The target is a carbohydrate kinase family protein from Nocardia.

Target sequence: MRVIEAARAAQVPVLVNLGGSPLSDGVHRAAAGYEKLLVQTNVDDSAHTEAFTVARSLLAESNAAWVAVTAGAYGAVAVSRTDEVAAPAFPVTVRHTHCAGAAFSGGLLYGLREGWSMVRSMVLGSASGALRCARHHSAPLPTLAELEAVVAGGGLQRQQSRHAS

Starting minibinder sequence: DDDDDDRPFGFNFGDEGKRLIGLDIERDKDGRIILSFYDTLTGESFEVEYDDDNKDEALELFYQQFEKLLKKSQ

Computed backbone of the complex, before any changes:
Amino acid sequence: MRVIEAARAAQVPVLVNLGGSPLSDGVHRAAAGYEKLLVQTNVDDSAHTEAFTVARSLLAESNAAWVAVTAGAYGAVAVSRTDEVAAPAFPVTVRHTHCAGAAFSGGLLYGLREGWSMVRSMVLGSASGALRCARHHSAPLPTLAELEAVVAGGGLQRQQSRHAS
Amino acid sequence: DDDDDDRPFGFNFGDEGKRLIGLDIERDKDGRIILSFYDTLTGESFEVEYDDDNKDEALELFYQQFEKLLKKSQ
């Protein structure tokens, strides 16, 4: 992939969202030895239990620094050589799923740009994907404040609603 | 309704963050590829859509636009 090679030459970090496509030979070669490469893909909701397995397989194949896998209503996972993390989905009434993966990438890119941890960046990505799916496809893109409100105000996974102490 | 930001991808990026490039590879139901990039530094994006018939031309255009983008890194 000439684009990834150009970014590597410029030492610019790259997040590649495969969108469920297989890793191409061009991406595979460009990924070798570039430690600022991140890879993202998705699995269907029905395959959500395979998300970590898919992430680990892509990590081994690509030599990326991180691989993230989104699983729709079941959230997202990411793996590196040393860490495995998960972020929740934010429940919404889904209007459509068009560009939900790209919306996740946008939130993830923002957090990583700001120097956030992978999991914190993924939480913002999940909020971005959720708002994309819940809004009319022609709606304005969400602001950071709107995404933070989703994170703070009601999308958090609650295991139990009461403080059991 | 009252969104004060009309930037094209994800959400509003500020001007002061570190540069990262997003690359997005999607397939439509007809098997066509949509390939796009987004630059967190400049806010610029570009996409091409292709199938086997125009793949080489689309990828060359995409790379040329990406090279121009990298040269704008102030």

Nothing here has been measured in an assay; all structures and effects on binding are a model's predictions.

The first variant makes two loop mutations, G17K and L20V. The binder's G17 grazes target R113 and E114, while its L20 rests on target P13, L109, L112 and R113. With both in place, the binder is predicted to outbind the starting design, and the pair is kept. The pose shifts, and V20 retains the leucine's partners except R113. K17 lies against target R113 and forms a salt bridge with E114, which may outweigh repulsion from the arginine, although neither mutation is tested alone.

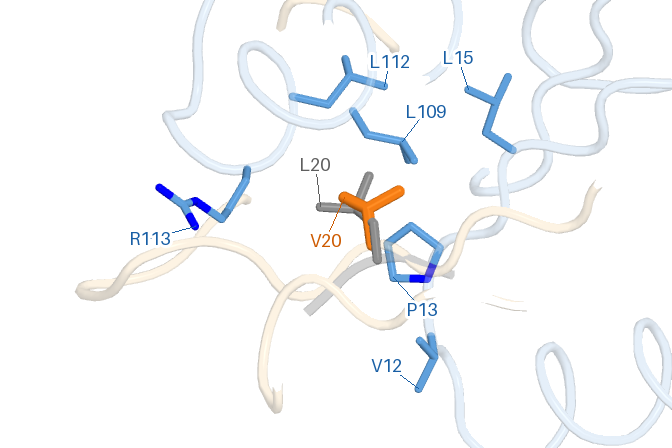
L20V is shown with the old side chain in gray, the new one in orange, and target residues including P13, L109, L112 and R113 in blue. These views use one predicted model apiece and draw its polar contacts as dashes; the discussion ignores those that don't recur across predictions.

The next variant combines F13V, in a loop touching target G115, with F66I, where the binder's first helix meets target V3, A6 and A7. It is a far weaker predicted binder than the best design so far and is dropped. The model cannot place it reliably, so the cost of losing either aromatic ring is unclear.

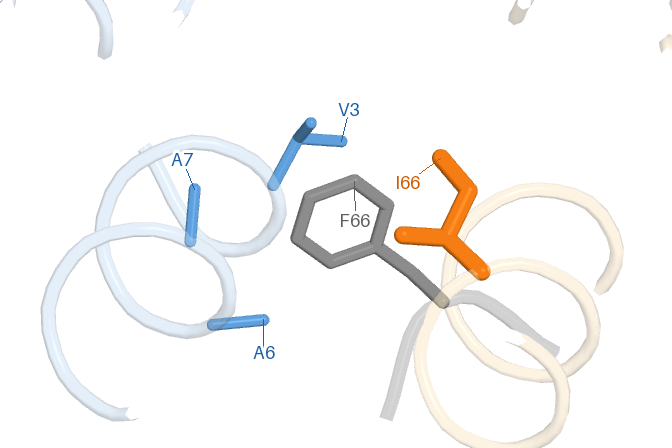
F66I is shown beside target V3, A6 and A7.

D2N and D5P alter loop residues with no lasting target contact, while G22L replaces a glycine in the binder's first strand that skims target L15 and L109. The expectation is that this set strengthens binding, and all three are carried forward. In a shifted pose, L22 packs against target L15 and S105, and binder F11 reaches target L109. P5 only brushes target A145, and N2 stays free. Filling the space beside the glycine with a nonpolar side chain is a plausible contribution.

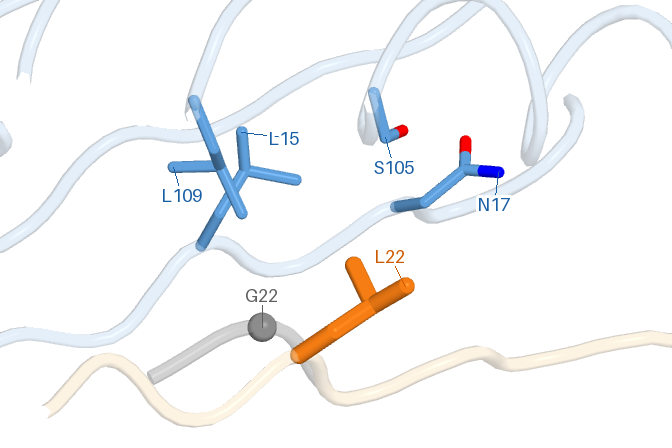
G22L is shown with target L15, N17, S105 and L109.

V20I changes the loop residue against target P13 and L109, and F66V the helix residue against target V3, A6 and A7. With them comes I21V, at a strand position that touches target V12 and shares backbone hydrogen bonds with P13 and L15. Under these mutations, predicted affinity moves sharply downward, and none is kept. No dependable pose emerges. Trimming two nonpolar side chains while enlarging a third may spoil the fit.

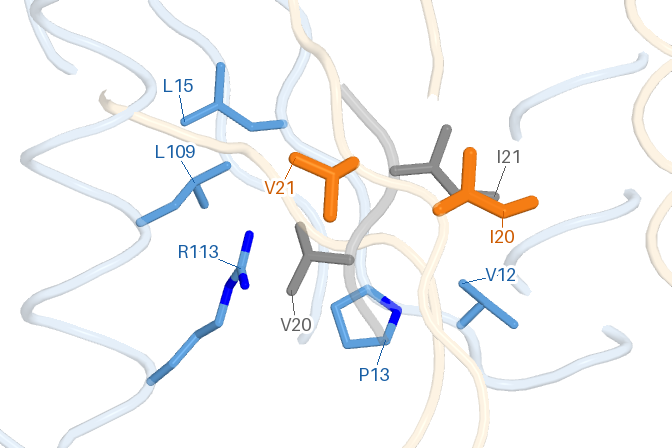
I21V and V20I are laid onto the earlier pose near target V12, P13, L15 and L109.

V20I, again beside target P13 and L109, now accompanies G10F and E67F. The binder's loop residue G10 lightly touches target Y110, and its helix residue E67 grazes target R2. In terms of predicted binding, this is a long step backward from the best design so far. The variant has no trustworthy pose to explain the loss. Both variants containing V20I fare badly, which casts suspicion on it without isolating it.

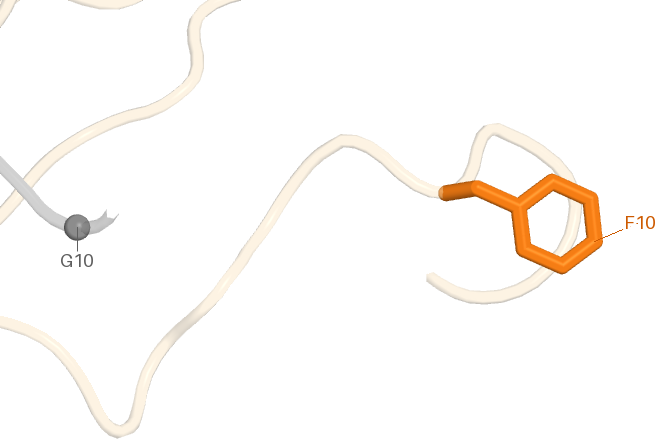
G10F is laid onto the earlier pose, with no target residue close enough to draw.

R19W, L23W and I25F introduce three aromatic residues. The binder's loop residue R19 contacts target V12. In the strand, L23 sits against target V3, V14 and V16 and pairs its backbone with L15 and N17, while I25 pairs with target N17 and touches L18. With these mutations, the modelled binder underperforms the best design so far. W19 reaches target P13, V14, L38 and L109 in a shifted pose, but W23 only packs against N17 and F25 skims L18 and S21. Both strand positions lose their backbone hydrogen bonds, suggesting that the added bulk disrupts strand pairing.

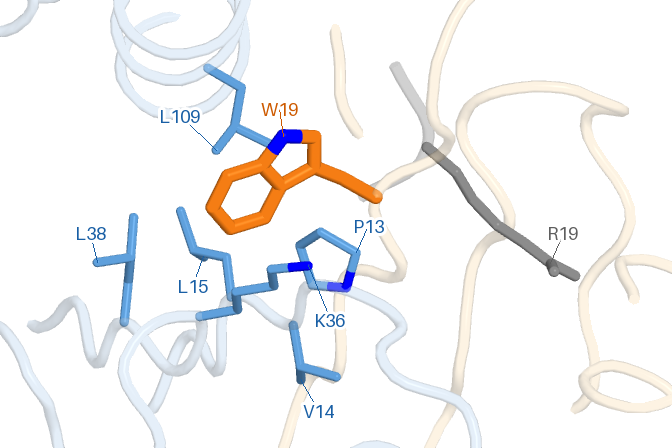
R19W is shown near target P13, V14, L38 and L109, with the old binder laid onto the new pose.

G10P and K18V change loop residues that make glancing contact with target Y110 and R113, respectively. This variant of the best design so far is predicted to be a weaker binder. P10 settles on target A102 and V18 on target R113, but the pose moves and binder D24 loses its hydrogen bond to target N17. The new loop contacts may come at the strand's expense.

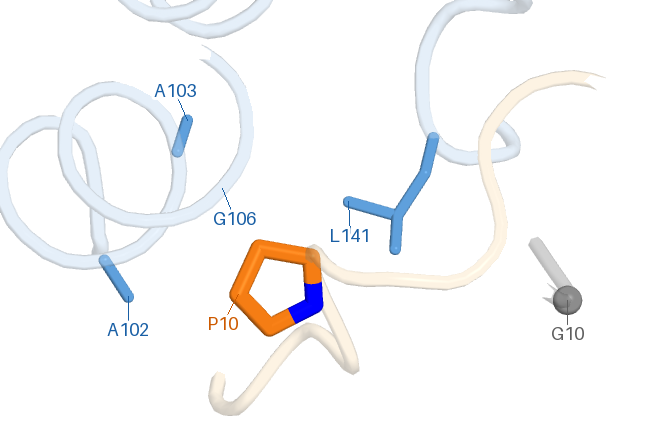
G10P is shown near target A102, A103 and G106, with the old binder laid onto the new pose.

F9M replaces a loop ring lying on target G106, G107, Y110 and L147. It comes with L22A, facing target L15 and S105, and F66I, facing target V3, A6 and A7. The prediction is that together they weaken binding greatly. In the altered pose, M9 has no steady partner, A22 only grazes target L15 and L109, and I66 keeps just target V3. Thinner nonpolar packing at all three sites is the likely cause.

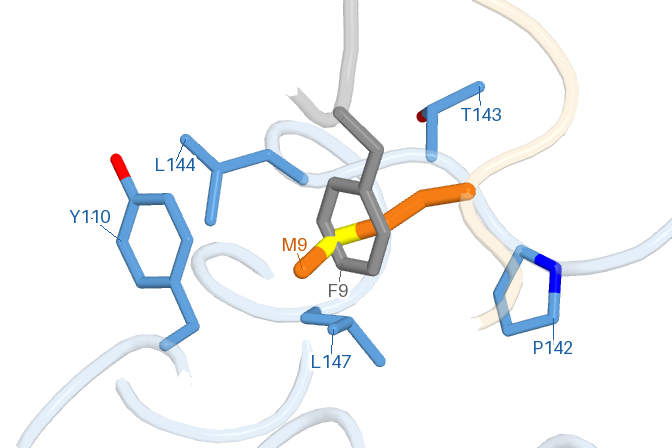
F9M is shown near target Y110, L144 and L147, with the old binder laid onto the new pose.

D28K reverses the charge of a residue in the binder's first strand that has no persistent target contact. Under this mutation, computed affinity falls steeply. No reliable pose is found, and the contacts offer no explanation. The aspartate might matter to the binder's own fold or charge balance.

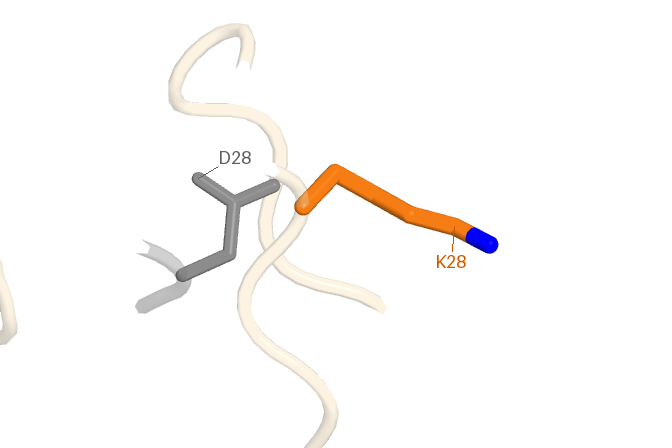
D28K is laid onto the earlier pose, with no target residue near enough to draw.

L23M alters the strand residue against target V3, V14 and V16, and F66L the helix residue against target V3, A6 and A7. For predicted binding, the pair is a major step back from the best design so far. The model settles on no convincing pose. Both replacements remain nonpolar, so the patch around target V3 may depend on shape as well as hydrophobicity.

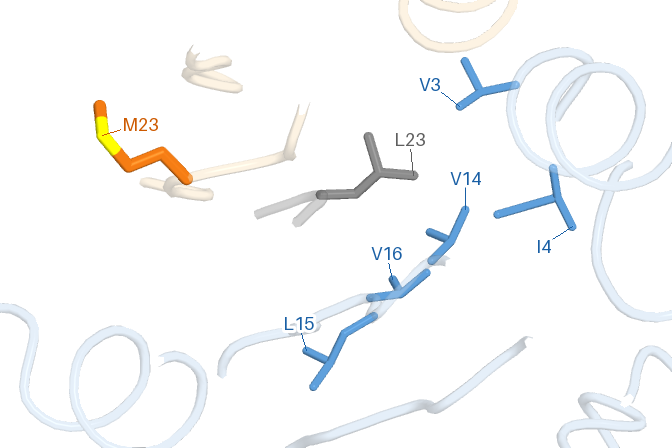
L23M is laid onto the earlier pose near target V3, V14 and V16.

L22N puts a polar amide in place of the strand leucine that contacts target L15 and S105. With it, the binder is expected to underperform the best design so far. N22 hydrogen bonds to the backbone of target L15 and touches L109, but binder F11 loses target L109 and binder L70 loses target V12. This single mutation suggests that a new hydrogen bond does not repay the loss of leucine's nonpolar surface.

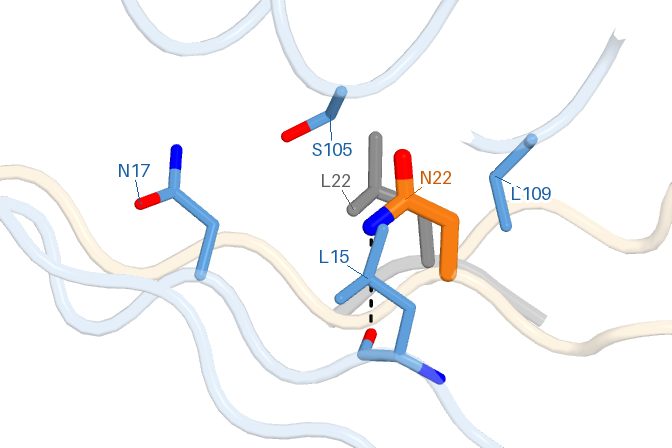
L22N is shown with target L15, N17, S105 and L109.

I21F enlarges the strand residue that rests on target V12 and pairs with P13 and L15. The resulting variant is a weaker binder in the model. F21 keeps those contacts, yet the pose shifts and binder F11 leaves target L109. Accommodating the ring may displace other parts of the binder.

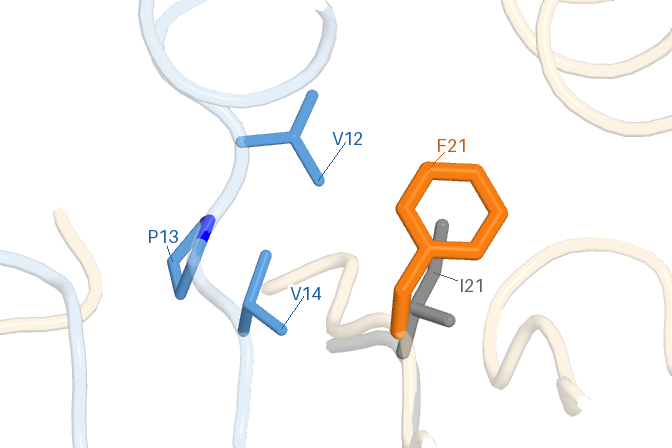
I21F is shown beside target V12, P13 and V14.

R27Q changes a strand residue that brushes target S21, and F62L a helix residue lying on target V3. The pair is expected to weaken binding severely. Q27 makes no stable contact, and L62 still touches target V3, but binder L23 slides off target V3 and V14 and picks up I4. The ring at binder position 62 may help seat the strand, although R27Q could also contribute.

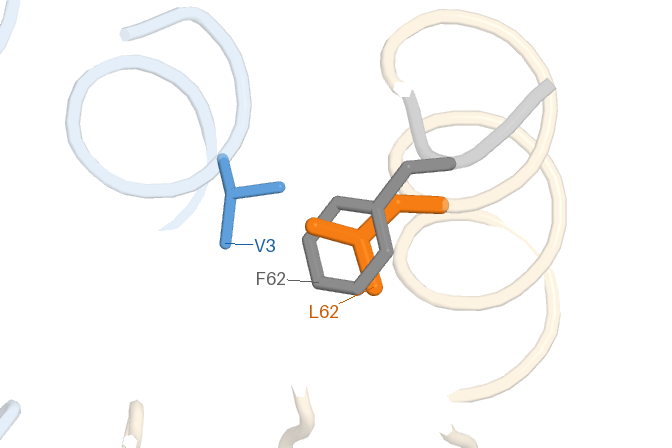
F62L is shown beside target V3.

F9S and G10P change adjacent loop residues, the first lying on target G106, G107, Y110 and L147 and the second skimming Y110. Under these mutations, predicted affinity hardly moves, and they are not adopted. The loop relocates, with S9 touching target G115 and hydrogen bonding to the W116 backbone, while P10 meets target W66, L112 and M118. One set of contacts apparently substitutes for another.

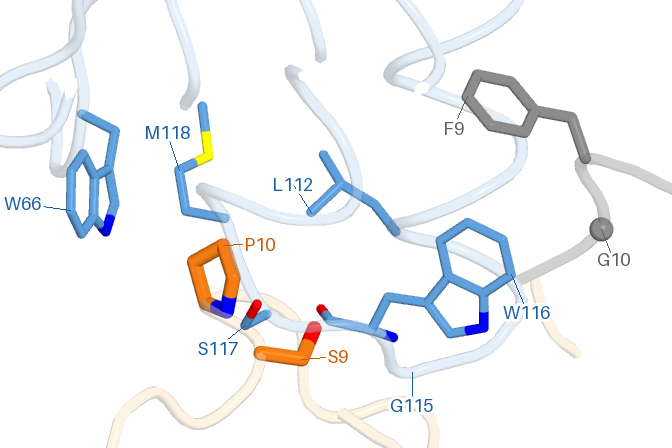
F9S and G10P are shown near target W66, G115, W116 and M118, with the old binder laid onto the new pose.

F13D puts an acidic residue in place of a loop phenylalanine that currently leans on target R113. In terms of predicted binding, it is an improvement over the best design so far, and it is kept. D13 itself has no steady target contact. Instead the pose shifts, with binder K18 packing against target R113, V20 against target L112, and Y38 against target L109, which binder F11 vacates. The benefit therefore seems indirect, perhaps because removing the ring lets other residues settle.

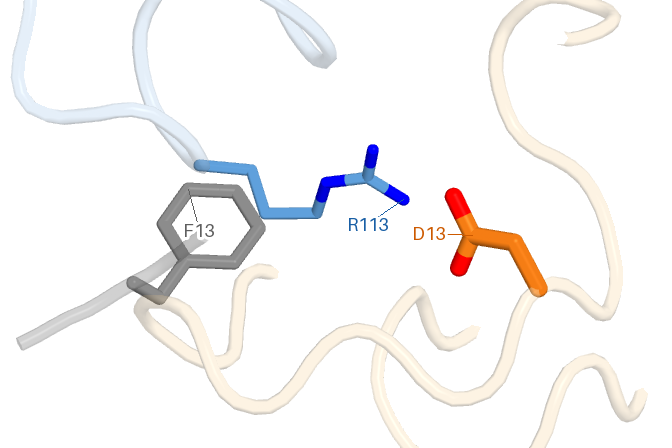
F13D is shown with target R113, the old binder laid onto the new pose.

G10P and K18V are now tried on this new background. Binder G10 grazes target R113, while binder K18 touches target R113 and G115 and shares a backbone hydrogen bond with R113. With the pair in place, the binder is predicted to roughly match the best design so far, which stands. P10 skims target W66 in a shifted pose, and V18 keeps the packing and backbone bond with target R113. The same pair was unfavorable earlier, so its effect seems to depend on the surrounding loop.

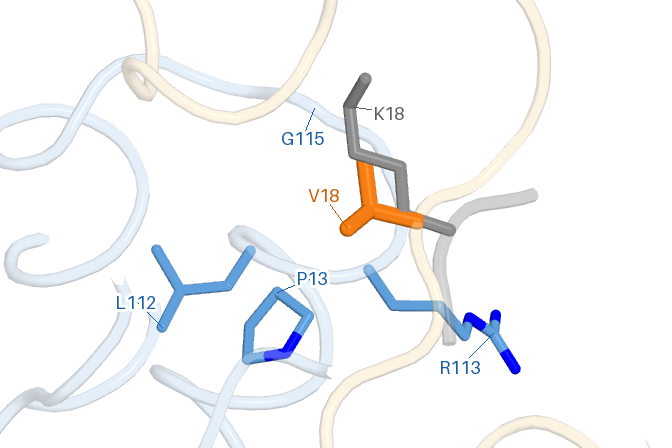
K18V is shown with target P13, L112, R113 and G115.

K18V, at the same site on target R113 and G115, is next joined by D4E and E16G, at loop positions without lasting target contacts. This variant is predicted to be about as effective a binder as the best design so far and is not retained. The pose shifts, E4 remains free, G16 brushes target E114, and V18 again holds target R113. A bond made through the backbone may explain why the lysine is dispensable here.

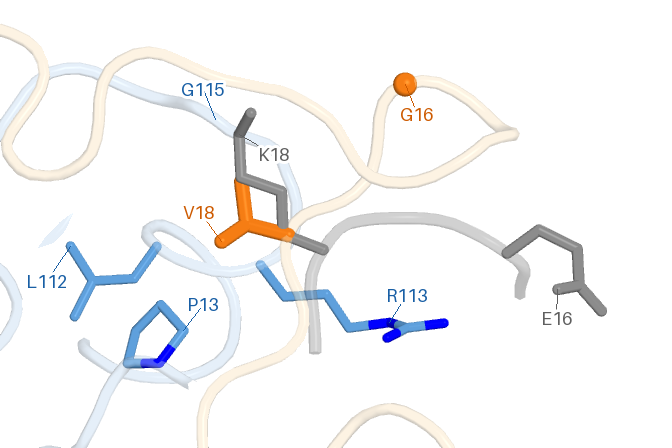
K18V and E16G are shown near target L112, R113 and G115.

L23F and I25S alter strand residues that pack against target V3, V14 and V16 and against target L18, respectively. They come with Y63K, at a helix position on target R2 and V3. The expectation is that this set weakens binding greatly. F23 and S25 keep their contacts and backbone bonds, and F23 adds target I4, but K63 loses target R2. As the pose shifts, binder K18, V20 and L22 lose packing against target R113, L112 and L109, respectively. Repulsion between the new lysine and target R2 is one possible cause.

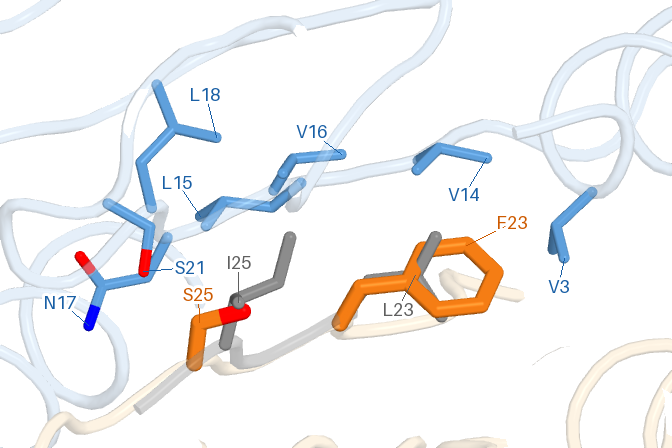
L23F and I25S are shown with target V3, V14, V16, N17 and L18.

R19V shortens the loop residue that lies on target V12 just before the binder's first strand. Under this mutation, modelled affinity drops sharply, and it is set aside. V19 still touches target V12, but the pose changes, and binder K18, V20 and I21 lose packing against target R113, L112 and V12, respectively. A β-branched residue here may distort the approach to the strand, or the arginine's charge may matter.

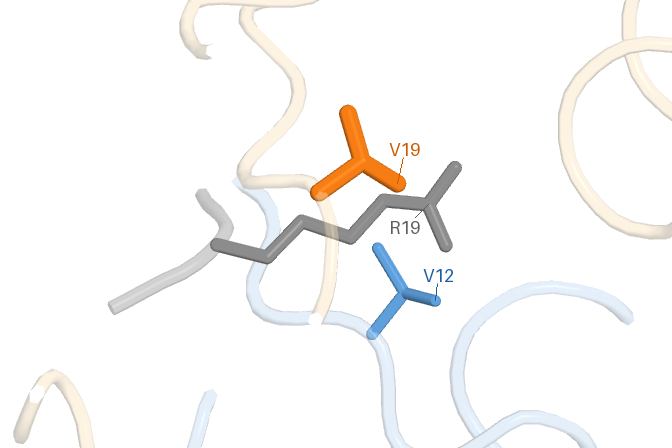
R19V is shown beside target V12.

The best design overall carries D2N, D5P, F13D, G17K, L20V and G22L. It is predicted to bind far better than the starting design, and its interface is modelled with confidence.

Final sequence: DNDDPDRPFGFNDGDEKKRVILLDIERDKDGRIILSFYDTLTGESFEVEYDDDNKDEALELFYQQFEKLLKKSQ

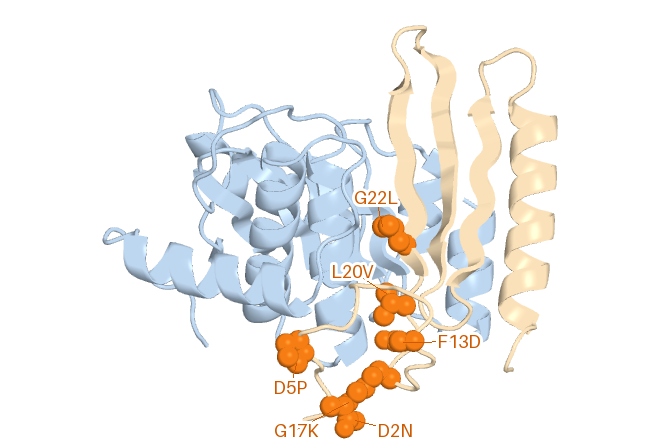
The final complex is shown with the target in pale blue, the binder in pale orange, and side chains that differ from the start as orange spheres.

Against this target, the predictions favor a binder strand whose positions 21, 23 and 25 pair through the backbone with target P13, L15 and N17, assisted by a hydrogen bond from binder D24 to target N17. Medium-sized aliphatic side chains suit this strand, as in I21, L22, L23 and I25. Single mutations support isoleucine over phenylalanine at 21 and leucine over asparagine at 22, while the evidence against aromatic residues at 23 and 25 comes only from combinations.

On the binder's helix, the predictions favor aromatic F62, Y63 and F66 around target V3, with binder L70 covering target A6, A10 and V12 and binder E60 forming a salt bridge to target R2. Every variant replacing one of those rings fares much worse, though always with other mutations present.

In the loop before the strand, the favored combination is K17 beside target E114, R19 on target V12, and a compact V20 on target P13, L109 and L112, with aspartate preferred to phenylalanine at binder position 13. Binder positions 9, 10 and 18 tolerate some changes, depending on context. The predictions argue against crowding the strand, thinning the helix's packing, or placing valine at binder position 19. They also disfavor lysine at binder position 28, even though the aspartate there has no steady contact with the target.